# Fitting an antibody to a bacterial DUF2442 protein

How does an antibody cover a surface where oily and charged side chains sit side by side? Burying the oily ones is favorable, but every charge buried along with them loses water and needs a partner in return. That is the problem posed by this site, a patch of strands and neighboring loops on a bacterial DUF2442 domain-containing protein.

The target sequence, possibly one domain of the protein: MLKVKNVIANDDYTLFVELSDGRSGIFDVKPYLEKGVFTQLQDLSYFKQVKPFFCGIVWPNEQDLSADTLVHGLKQVKAA

The starting antibody Fv: VH: QVQLQQSGPELVKPGASVKISCKASGYDLTEHYTNWVKQRPGQGLEWIGRILPAYNYTNYSEKFKGKATLTADKSSSTAYMHLSSLTSVDSAVYFCARMQQDDGKATYLAYWGQGTSVTVSS VL: DILLTQSPAILSVSPGERVSLSCRASQSVEDYLHWYQQRTNGSPRPLIKYATQSISGIPSRFSGSGSGTDFTLNINSVESEDIADYFCQQNYDISYTFGAGTKLELK

Computed backbone of the complex, before any changes:
């Protein structure tokens, strides 16, 4: 099962994500910031509280994104 | 071809610090994880940590938090490990190593430097 | 941290013998386990990736088996050049770990 090994929130509302299979890259959260429960992420200090959880990521008030969602939008590190 | 060239041997006194370099050639250092590994004489390998410079992303083994600091300099294509407050247990050979990458997936430690011997004399 | 326990610590063999080296993980690492060889005064060299997969340029006498917590490196006919230390390493967790190694000696 694909899992999130680590996630780091950046000041530009992107996430650096490392997946269990060794893929790493940037996921852009900006498209989500106007949608329902995700509007709370517009507070940058709150946005930075993201953590890996289960097969995805979660914020303290239970906004979540699955590992599958992250993979679909992940812009990977430019590896050789 | 991928090569990692490490700095030469270090002989230092207890309490001193040392900075080991690992010069990368044949690839862009900033786009790859560089790992650091410790080996005491006749002992196994201990993973110290890794750095992915493009994102200033570092991870350390808990044992080496506060002991080791990893940095990289893109302009010189060199990764560095700084070891602080040296004692006799820090006497070891230290390796840098780059992971193999298949389809963007970082996998196993494919490329290794020649090692740098650090001796802390009492 | 995930502990990797290798056994035996030292293995003395004659050329041509088949040997098996054990690596056990303190929790499942799935197949994220890799094997390395290190000759005296040398740097580690990868032998087997993902527990069982071959690596180009490595002699076919080296093979790996296992998954989860129990892993084995096999050398089906030991040669004198195989005298070395052998280490397993996991990258399942963000904090990588190595086993303590098995030293292979000739009798």
């Amino acid at each position: 099962m694909l899992k999130v090994k680590n996630v780091i929130a950046n000041d530009d509302y992107t996430l650096f994500v490392e997946l269990s299979d060794g893929r790493s890259g940037i996921f852009d959260v900006k498209p989500y910031l106007e949608k329902g429960v995700f509007t709370q992420l517009q507070d940058l200090s709150y946005f930075k509280q993201v953590k890996p959880f289960f097969c995805g990521i979660v914020w303290p008030n239970e906004q979540d994104l699955s590992a599958d969602t992250l993979v679909h939008g992940l812009k990977q590190v430019k590896a050789a | 071809q991928v090569q990692l060239q490490q700095s030469g041997p270090e002989l230092v006194k207890p309490g001193a610090s040392v900075k080991i370099s690992c010069k990368a050639s044949g690839y862009d250092l900033t786009e790859h994880y560089t790992n650091w590994v410790k080996q005491r004489p006749g002992q196994g390998l201990e993973w110290i940590g890794r750095i992915l410079p493009a994102y200033n992303y570092t991870n350390y083994s808990e044992k080496f938090k506060g002991k080791a600091t990893l940095t990289a300099d893109k302009s010189s294509s060199t990764a560095y490990m700084h070891l602080s407050s040296l004692t006799s247990v820090d006497s070891a050979v230290y390796f840098c190593a780059r992971m193999q990458q298949d389809d963007g997936k970082a996998t196993y430690l494919a490329y290794w430097g020649q090692g740098t011997s650090v001796t802390v004399s009492s | 941290d995930i502990l990797l326990t290798q056994s035996p610590a030292i293995l003395s063999v004659s050329p041509g013998e088949r040997v098996s080296l054990s690596c056990r993980a303190s929790q499942s690492v799935e197949d994220y386990l890799h094997w390395y060889q290190q000759r005296t005064n040398g740097s580690p060299r990868p032998l087997i990736k993902y527990a069982t997969q071959s690596i180009s340029g490595i002699p076919s006498r080296f093979s790996g088996s296992g998954s989860g917590t129990d892993f084995t490196l096999n050398i089906n006919s030991v040669e004198s050049e195989d005298i070395a230390d052998y280490f397993c390493q996991q990258n399942y967790d963000i904090s990588y770990t190595f086993g303590a190694g098995t030293k292979l000696e000739l009798k």

All structures and outcomes here come from computation, not from measured binding. Each step makes one or more replacements in the running best, which begins as the starting design. Antibody residues are marked VH or VL, and numbering is sequential along each chain rather than following an antibody scheme.

## The heavy-chain loops

What happens with VH Y55W + VH K105E? The tyrosine rests against the target's F16, I26 and V77, and the lysine lies along its D21 and R23. The pair brings a large predicted loss, and no reliable pose emerges. Tryptophan may crowd the hydrophobic patch, or glutamate may be repelled by D21, but this step cannot separate the two.

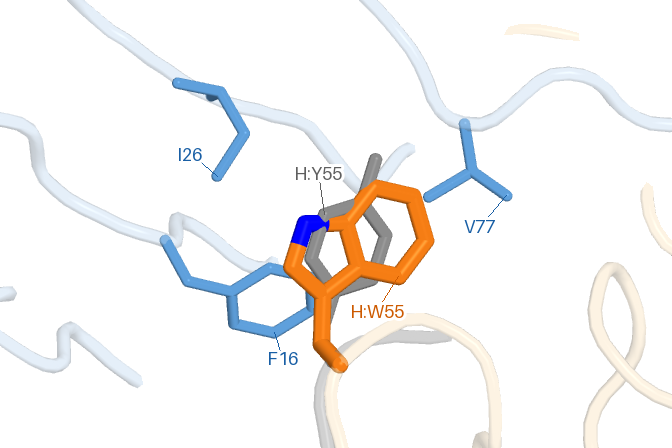
VH Y55W laid onto the earlier pose near target F16, I26 and V77, with the old side chain gray, the new one orange and target residues blue. In every panel, a dashed line is a polar contact in that particular model; the text follows the consensus of the predictions, so the two can differ.

How does VH K105I fare, putting a branched hydrocarbon where lysine meets the target's D21 and R23? It is predicted to weaken binding sharply. The variant has no dependable placement, so the reason is an inference: this polar loop probably suits a long, flexible side chain whose positive tip can approach D21.

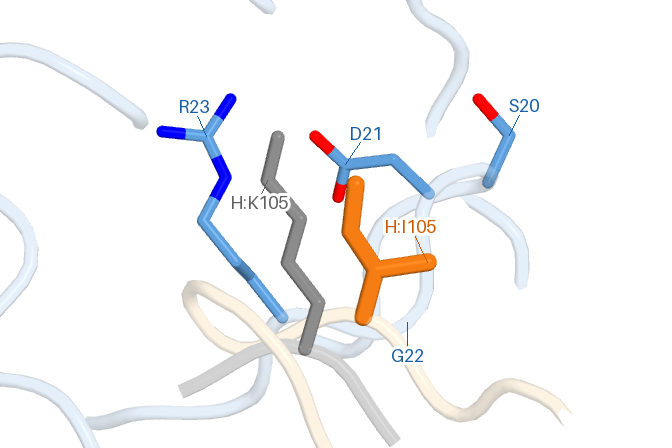
VH K105I laid onto the earlier pose beside target S20, D21, G22 and R23.

## Around the target's K3, K5 and E18

And VL Y92I, at a tyrosine that only grazes the target's K3 and K5? The variant is predicted to bind far more weakly, and its position on the target becomes uncertain. Such light contacts do not explain so large an effect. Isoleucine branches close to the backbone, which might disturb CDR-L3.

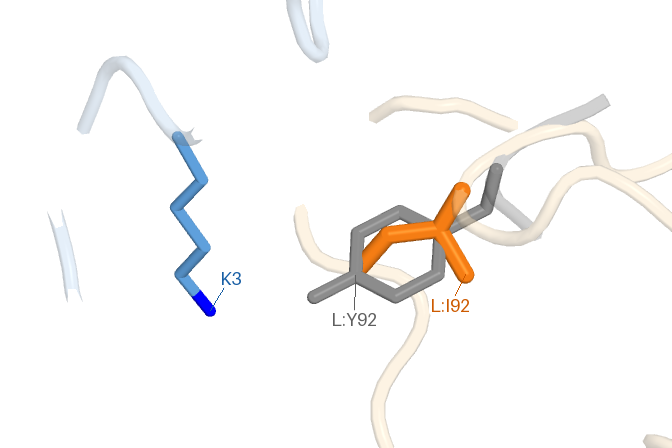
VL Y92I beside target K3.

What does VH R50S do to an arginine that forms a salt bridge with the target's E18? The answer is a large predicted loss, without a trustworthy pose. Serine is short and neutral, so E18 would presumably be left under the antibody without its countercharge.

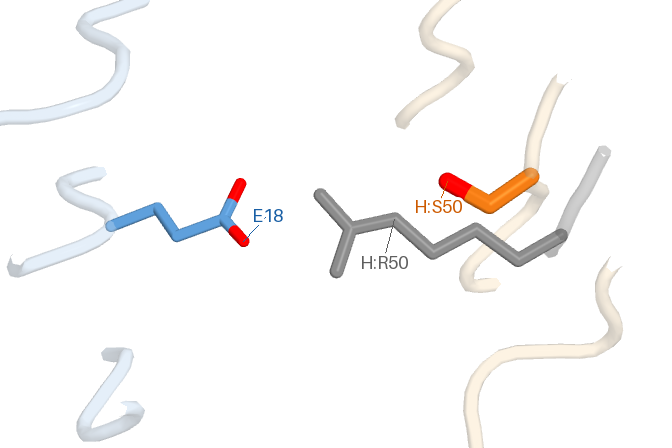
VH R50S next to target E18.

What comes of VH Y57N + VL N91E? The tyrosine hydrogen-bonds to the target's N6 and E18 and packs against N6, I8 and F16, while the asparagine makes a backbone hydrogen bond with target K5. Together the replacements are predicted to weaken binding greatly, and the complex cannot be placed reliably. Giving up a ring that serves both polar and oily neighbors is a plausible cause, though the glutamate may contribute.

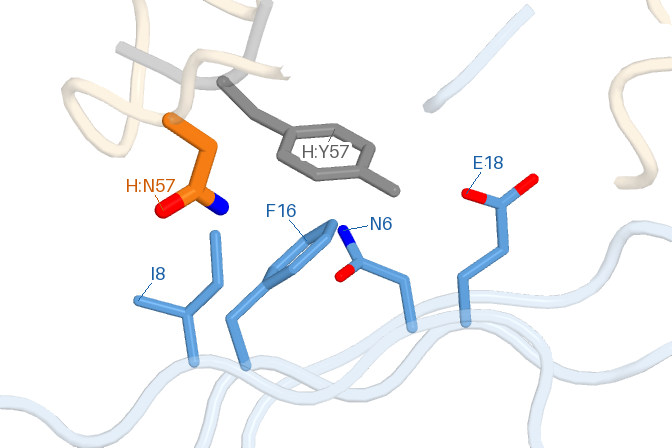
VH Y57N with target N6, I8, F16 and E18.

## The central strands and their borders

Where does VH Y33F + VH N59L lead? The tyrosine hydrogen-bonds to the target's S24, and the asparagine just brushes its N6. This pair yields a predicted gain and becomes the running best. VH F33 only skims E18 and S24, and VH L59 remains at the fringe of N6. Nearby, VH Y55 gains packing on target G25 and a hydrogen bond to the backbone of V77. CDR-H2 may be settling more closely, but neither replacement can claim the credit alone.

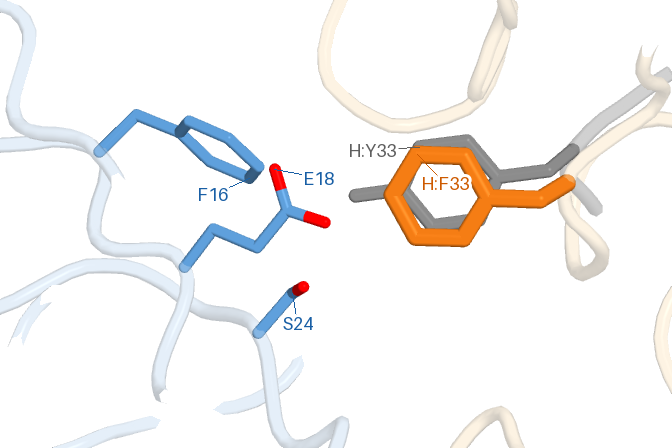
VH Y33F with target F16, E18 and S24.

What about VH G104S + VL D93Y? The glycine lightly touches the target's G22, R23 and Q76, and the aspartate sits at the edge of its K5. The result is a large predicted loss with no settled pose. CDR-H3 may need glycine's backbone freedom, or the negative charge near K5 may matter, and the paired change leaves both possibilities open.

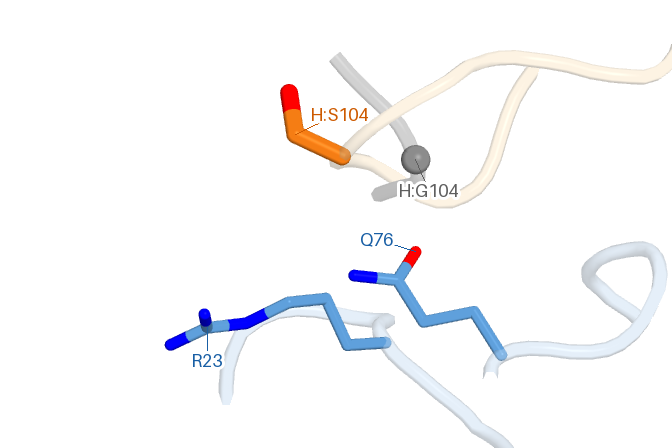
VH G104S near target R23 and Q76.

How does VL N91D play out, adding a charge to the residue whose backbone hydrogen-bonds with target K5? It is predicted to strengthen binding and joins the running best. The backbone bond persists, while VL Y92 loses a hydrogen bond to target K3. No new contact explains the gain, but aspartate keeps nearly the same shape and probably complements these lysines electrostatically.

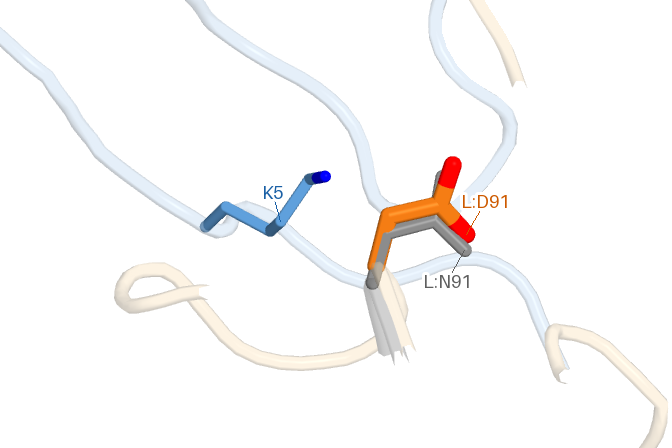
VL N91D beside target K5.

What follows from VH F33H + VH R50E? The phenylalanine skims the target's E18 and S24, and the arginine pairs with E18 while lying close to the like-charged K5. This design is predicted to bind much more weakly. It adopts a different pose, with VH E50 bridging to target K35 and VH H33 grazing P31 and K35. Repulsion between the new glutamate and E18 may drive the move, although the histidine's part is unknown.

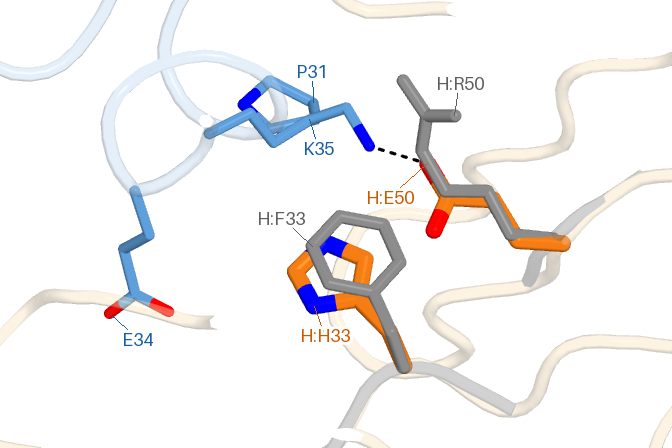
VH R50E + VH F33H, with the old binder laid onto the new pose near target P31, E34 and K35.

## CDR-L3 and the target's K3

What is the effect of VL Y92F, which removes the hydroxyl from a ring now packed against target K3? Predicted binding is essentially unchanged, and tyrosine stays. Phenylalanine still packs on K3 and also meets S20, suggesting that the hydroxyl contributes little here.

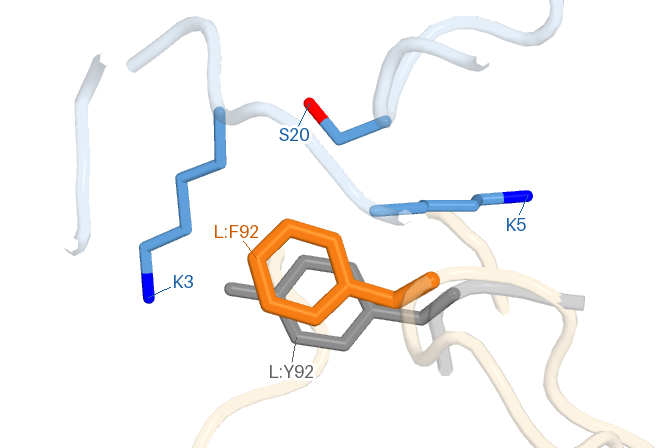
VL Y92F with target K3, K5 and S20.

How does VL Y92E compare, offering target K3 an acid in place of that ring? The prediction is again about level, so the running best stands. Glutamate forms a salt bridge with K3, which may simply repay the lost packing and the cost of shedding water.

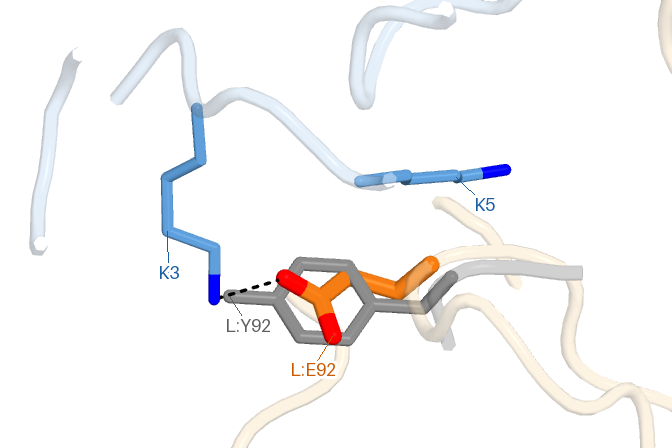
VL Y92E with target K3 and K5.

And VL Y92D, with a shorter acid replacing the tyrosine against target K3? This one gives a predicted loss. Aspartate also bridges to K3, but VH Y57 stops packing on target E18. The shorter reach may shift the antibody enough to loosen the central contacts, so a new salt bridge is no guarantee of a better interface.

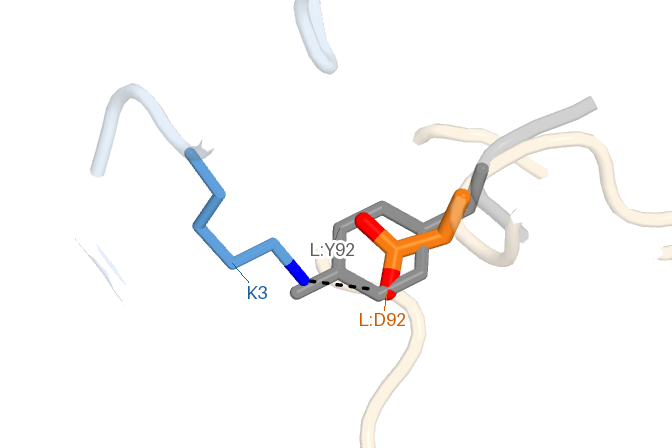
VL Y92D beside target K3.

What if the tyrosine on target K3 becomes a smaller, polar ring through VL Y92H? There is no appreciable predicted change, and the replacement is not kept. Histidine makes only glancing contact with K3, K5 and S20. The position seems fairly tolerant, with isoleucine (tried on the starting design) and aspartate the exceptions, perhaps because both branch nearer the backbone than glutamate does and lack a ring.

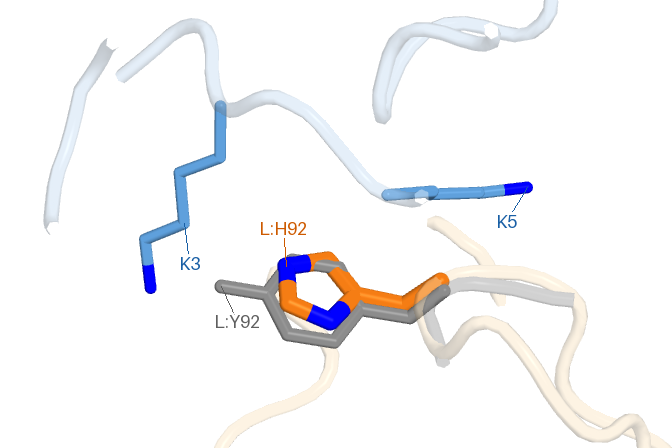
VL Y92H with target K3 and K5.

## The residues facing E18

What does VH F33Y do, returning a hydroxyl to the ring that skims the target's E18 and S24? It is predicted to bind more tightly and becomes the running best. The tyrosine hydrogen-bonds to both residues and packs against them, and VL Y96 gains a hydrogen bond to target K5. The hydroxyl probably satisfies polar groups that phenylalanine leaves unpaired. This hints that the earlier paired gain owed more to VH N59L, though that replacement is never tested alone.

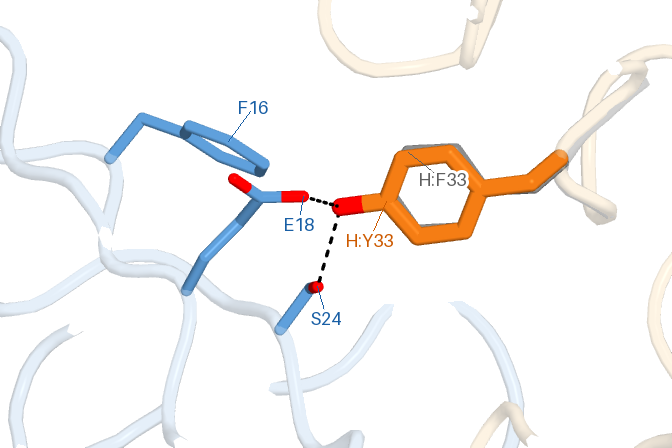
VH F33Y with target F16, E18 and S24.

How does the design respond to VH R50E + VL Y50P? The arginine holds its salt bridge to target E18, while the tyrosine has only marginal contact with D21. A large predicted loss follows, and no pose is dependable. The charge reversal would set acid against acid, and proline could also distort CDR-L2.

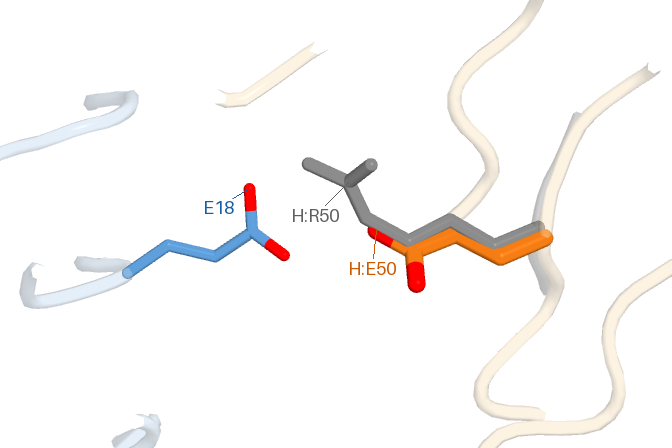
VH R50E laid onto the earlier pose next to target E18.

What about VH R50T, a small polar residue in place of the arginine paired with target E18? It is predicted to weaken binding severely, again leaving the placement unresolved. Threonine, like serine and glutamate, offers E18 no positive charge, the simplest explanation for all the losses at this position.

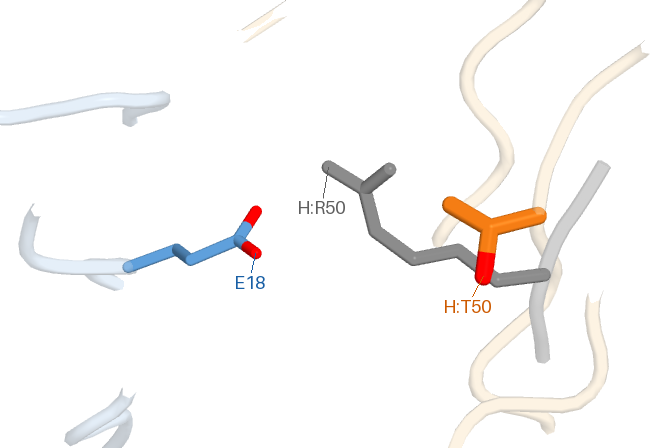
VH R50T next to target E18.

How does VH Y57H fare, where tyrosine hydrogen-bonds to the target's N6 and E18 and packs on I8, F16 and E18? The predicted loss is large. Histidine retains only the packing on F16. Elsewhere, VH E31, Y33 and Y55 lose packing on target V77, S24 and G25 respectively, although VH L52 gains contact with V77 and VL Y32 bonds to the backbone of S20. Histidine, like asparagine, is probably too short to span this mixed patch.

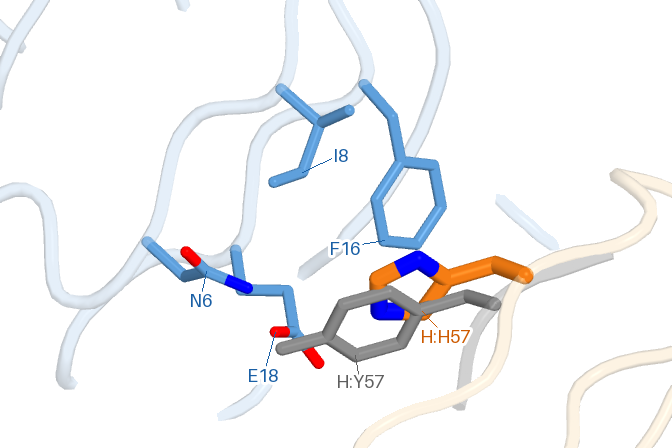
VH Y57H with target N6, I8, F16 and E18.

## The tip of CDR-H3

What comes of VH D103N, neutralizing an aspartate that has no consistent contact with the target? Predicted binding stays about the same, and the running best is retained. Asparagine finds no steady partner either, and although VH Y33 loses packing on target S24, the charge here appears to matter little.

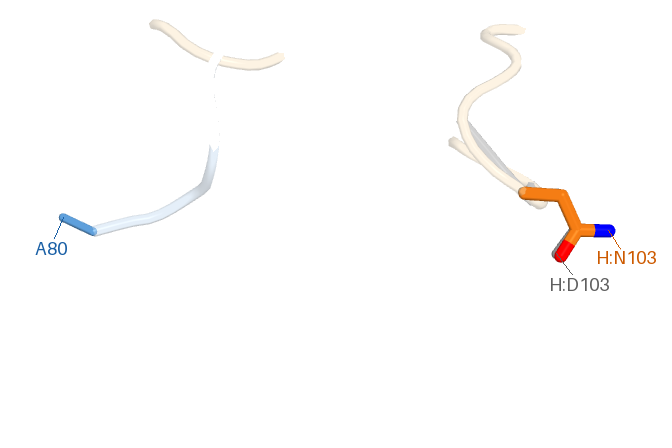
VH D103N with target A80.

## What this target wants

The best design overall carries VH N59L + VL N91D, with VH Y33 restored. It has a confidently modelled interface and shows a large predicted gain over the start.

Its sequence: VH: QVQLQQSGPELVKPGASVKISCKASGYDLTEHYTNWVKQRPGQGLEWIGRILPAYNYTLYSEKFKGKATLTADKSSSTAYMHLSSLTSVDSAVYFCARMQQDDGKATYLAYWGQGTSVTVSS VL: DILLTQSPAILSVSPGERVSLSCRASQSVEDYLHWYQQRTNGSPRPLIKYATQSISGIPSRFSGSGSGTDFTLNINSVESEDIADYFCQQDYDISYTFGAGTKLELK

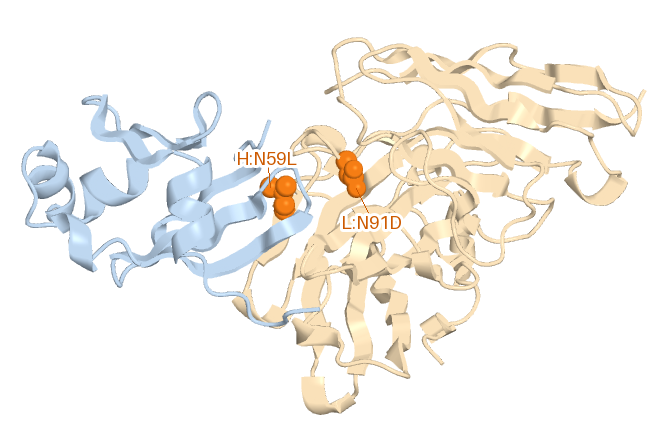
The whole final complex, with the target pale blue, the antibody pale orange and side chains that differ from the start as orange spheres.

Above all, the predictions favor a well-partnered target E18: arginine at VH 50 for the salt bridge, and tyrosines at VH 33 and VH 57 for hydrogen bonds and packing. VH Y57 also covers target I8 and F16, while VH L52, A54 and Y55 cover the patch around F16, I26 and V77. Leucine at VH 59 accompanies a predicted gain, though its own role is uncertain.

Around that center, they favor a long, positive side chain at VH 105, where lysine bridges to target D21 in the final model, and aspartate at VL 91 near target K5. VH G104 and A106 add backbone hydrogen bonds to target Q76 and G22, and VL Y96 bonds to K5. VL 92 accepts a ring or glutamate, and VH 103 accepts aspartate or asparagine.

The predictions argue against removing the positive charge at VH 50 or VH 105, shortening VH 57, dropping the hydroxyl at VH 33, or putting isoleucine or aspartate at VL 92.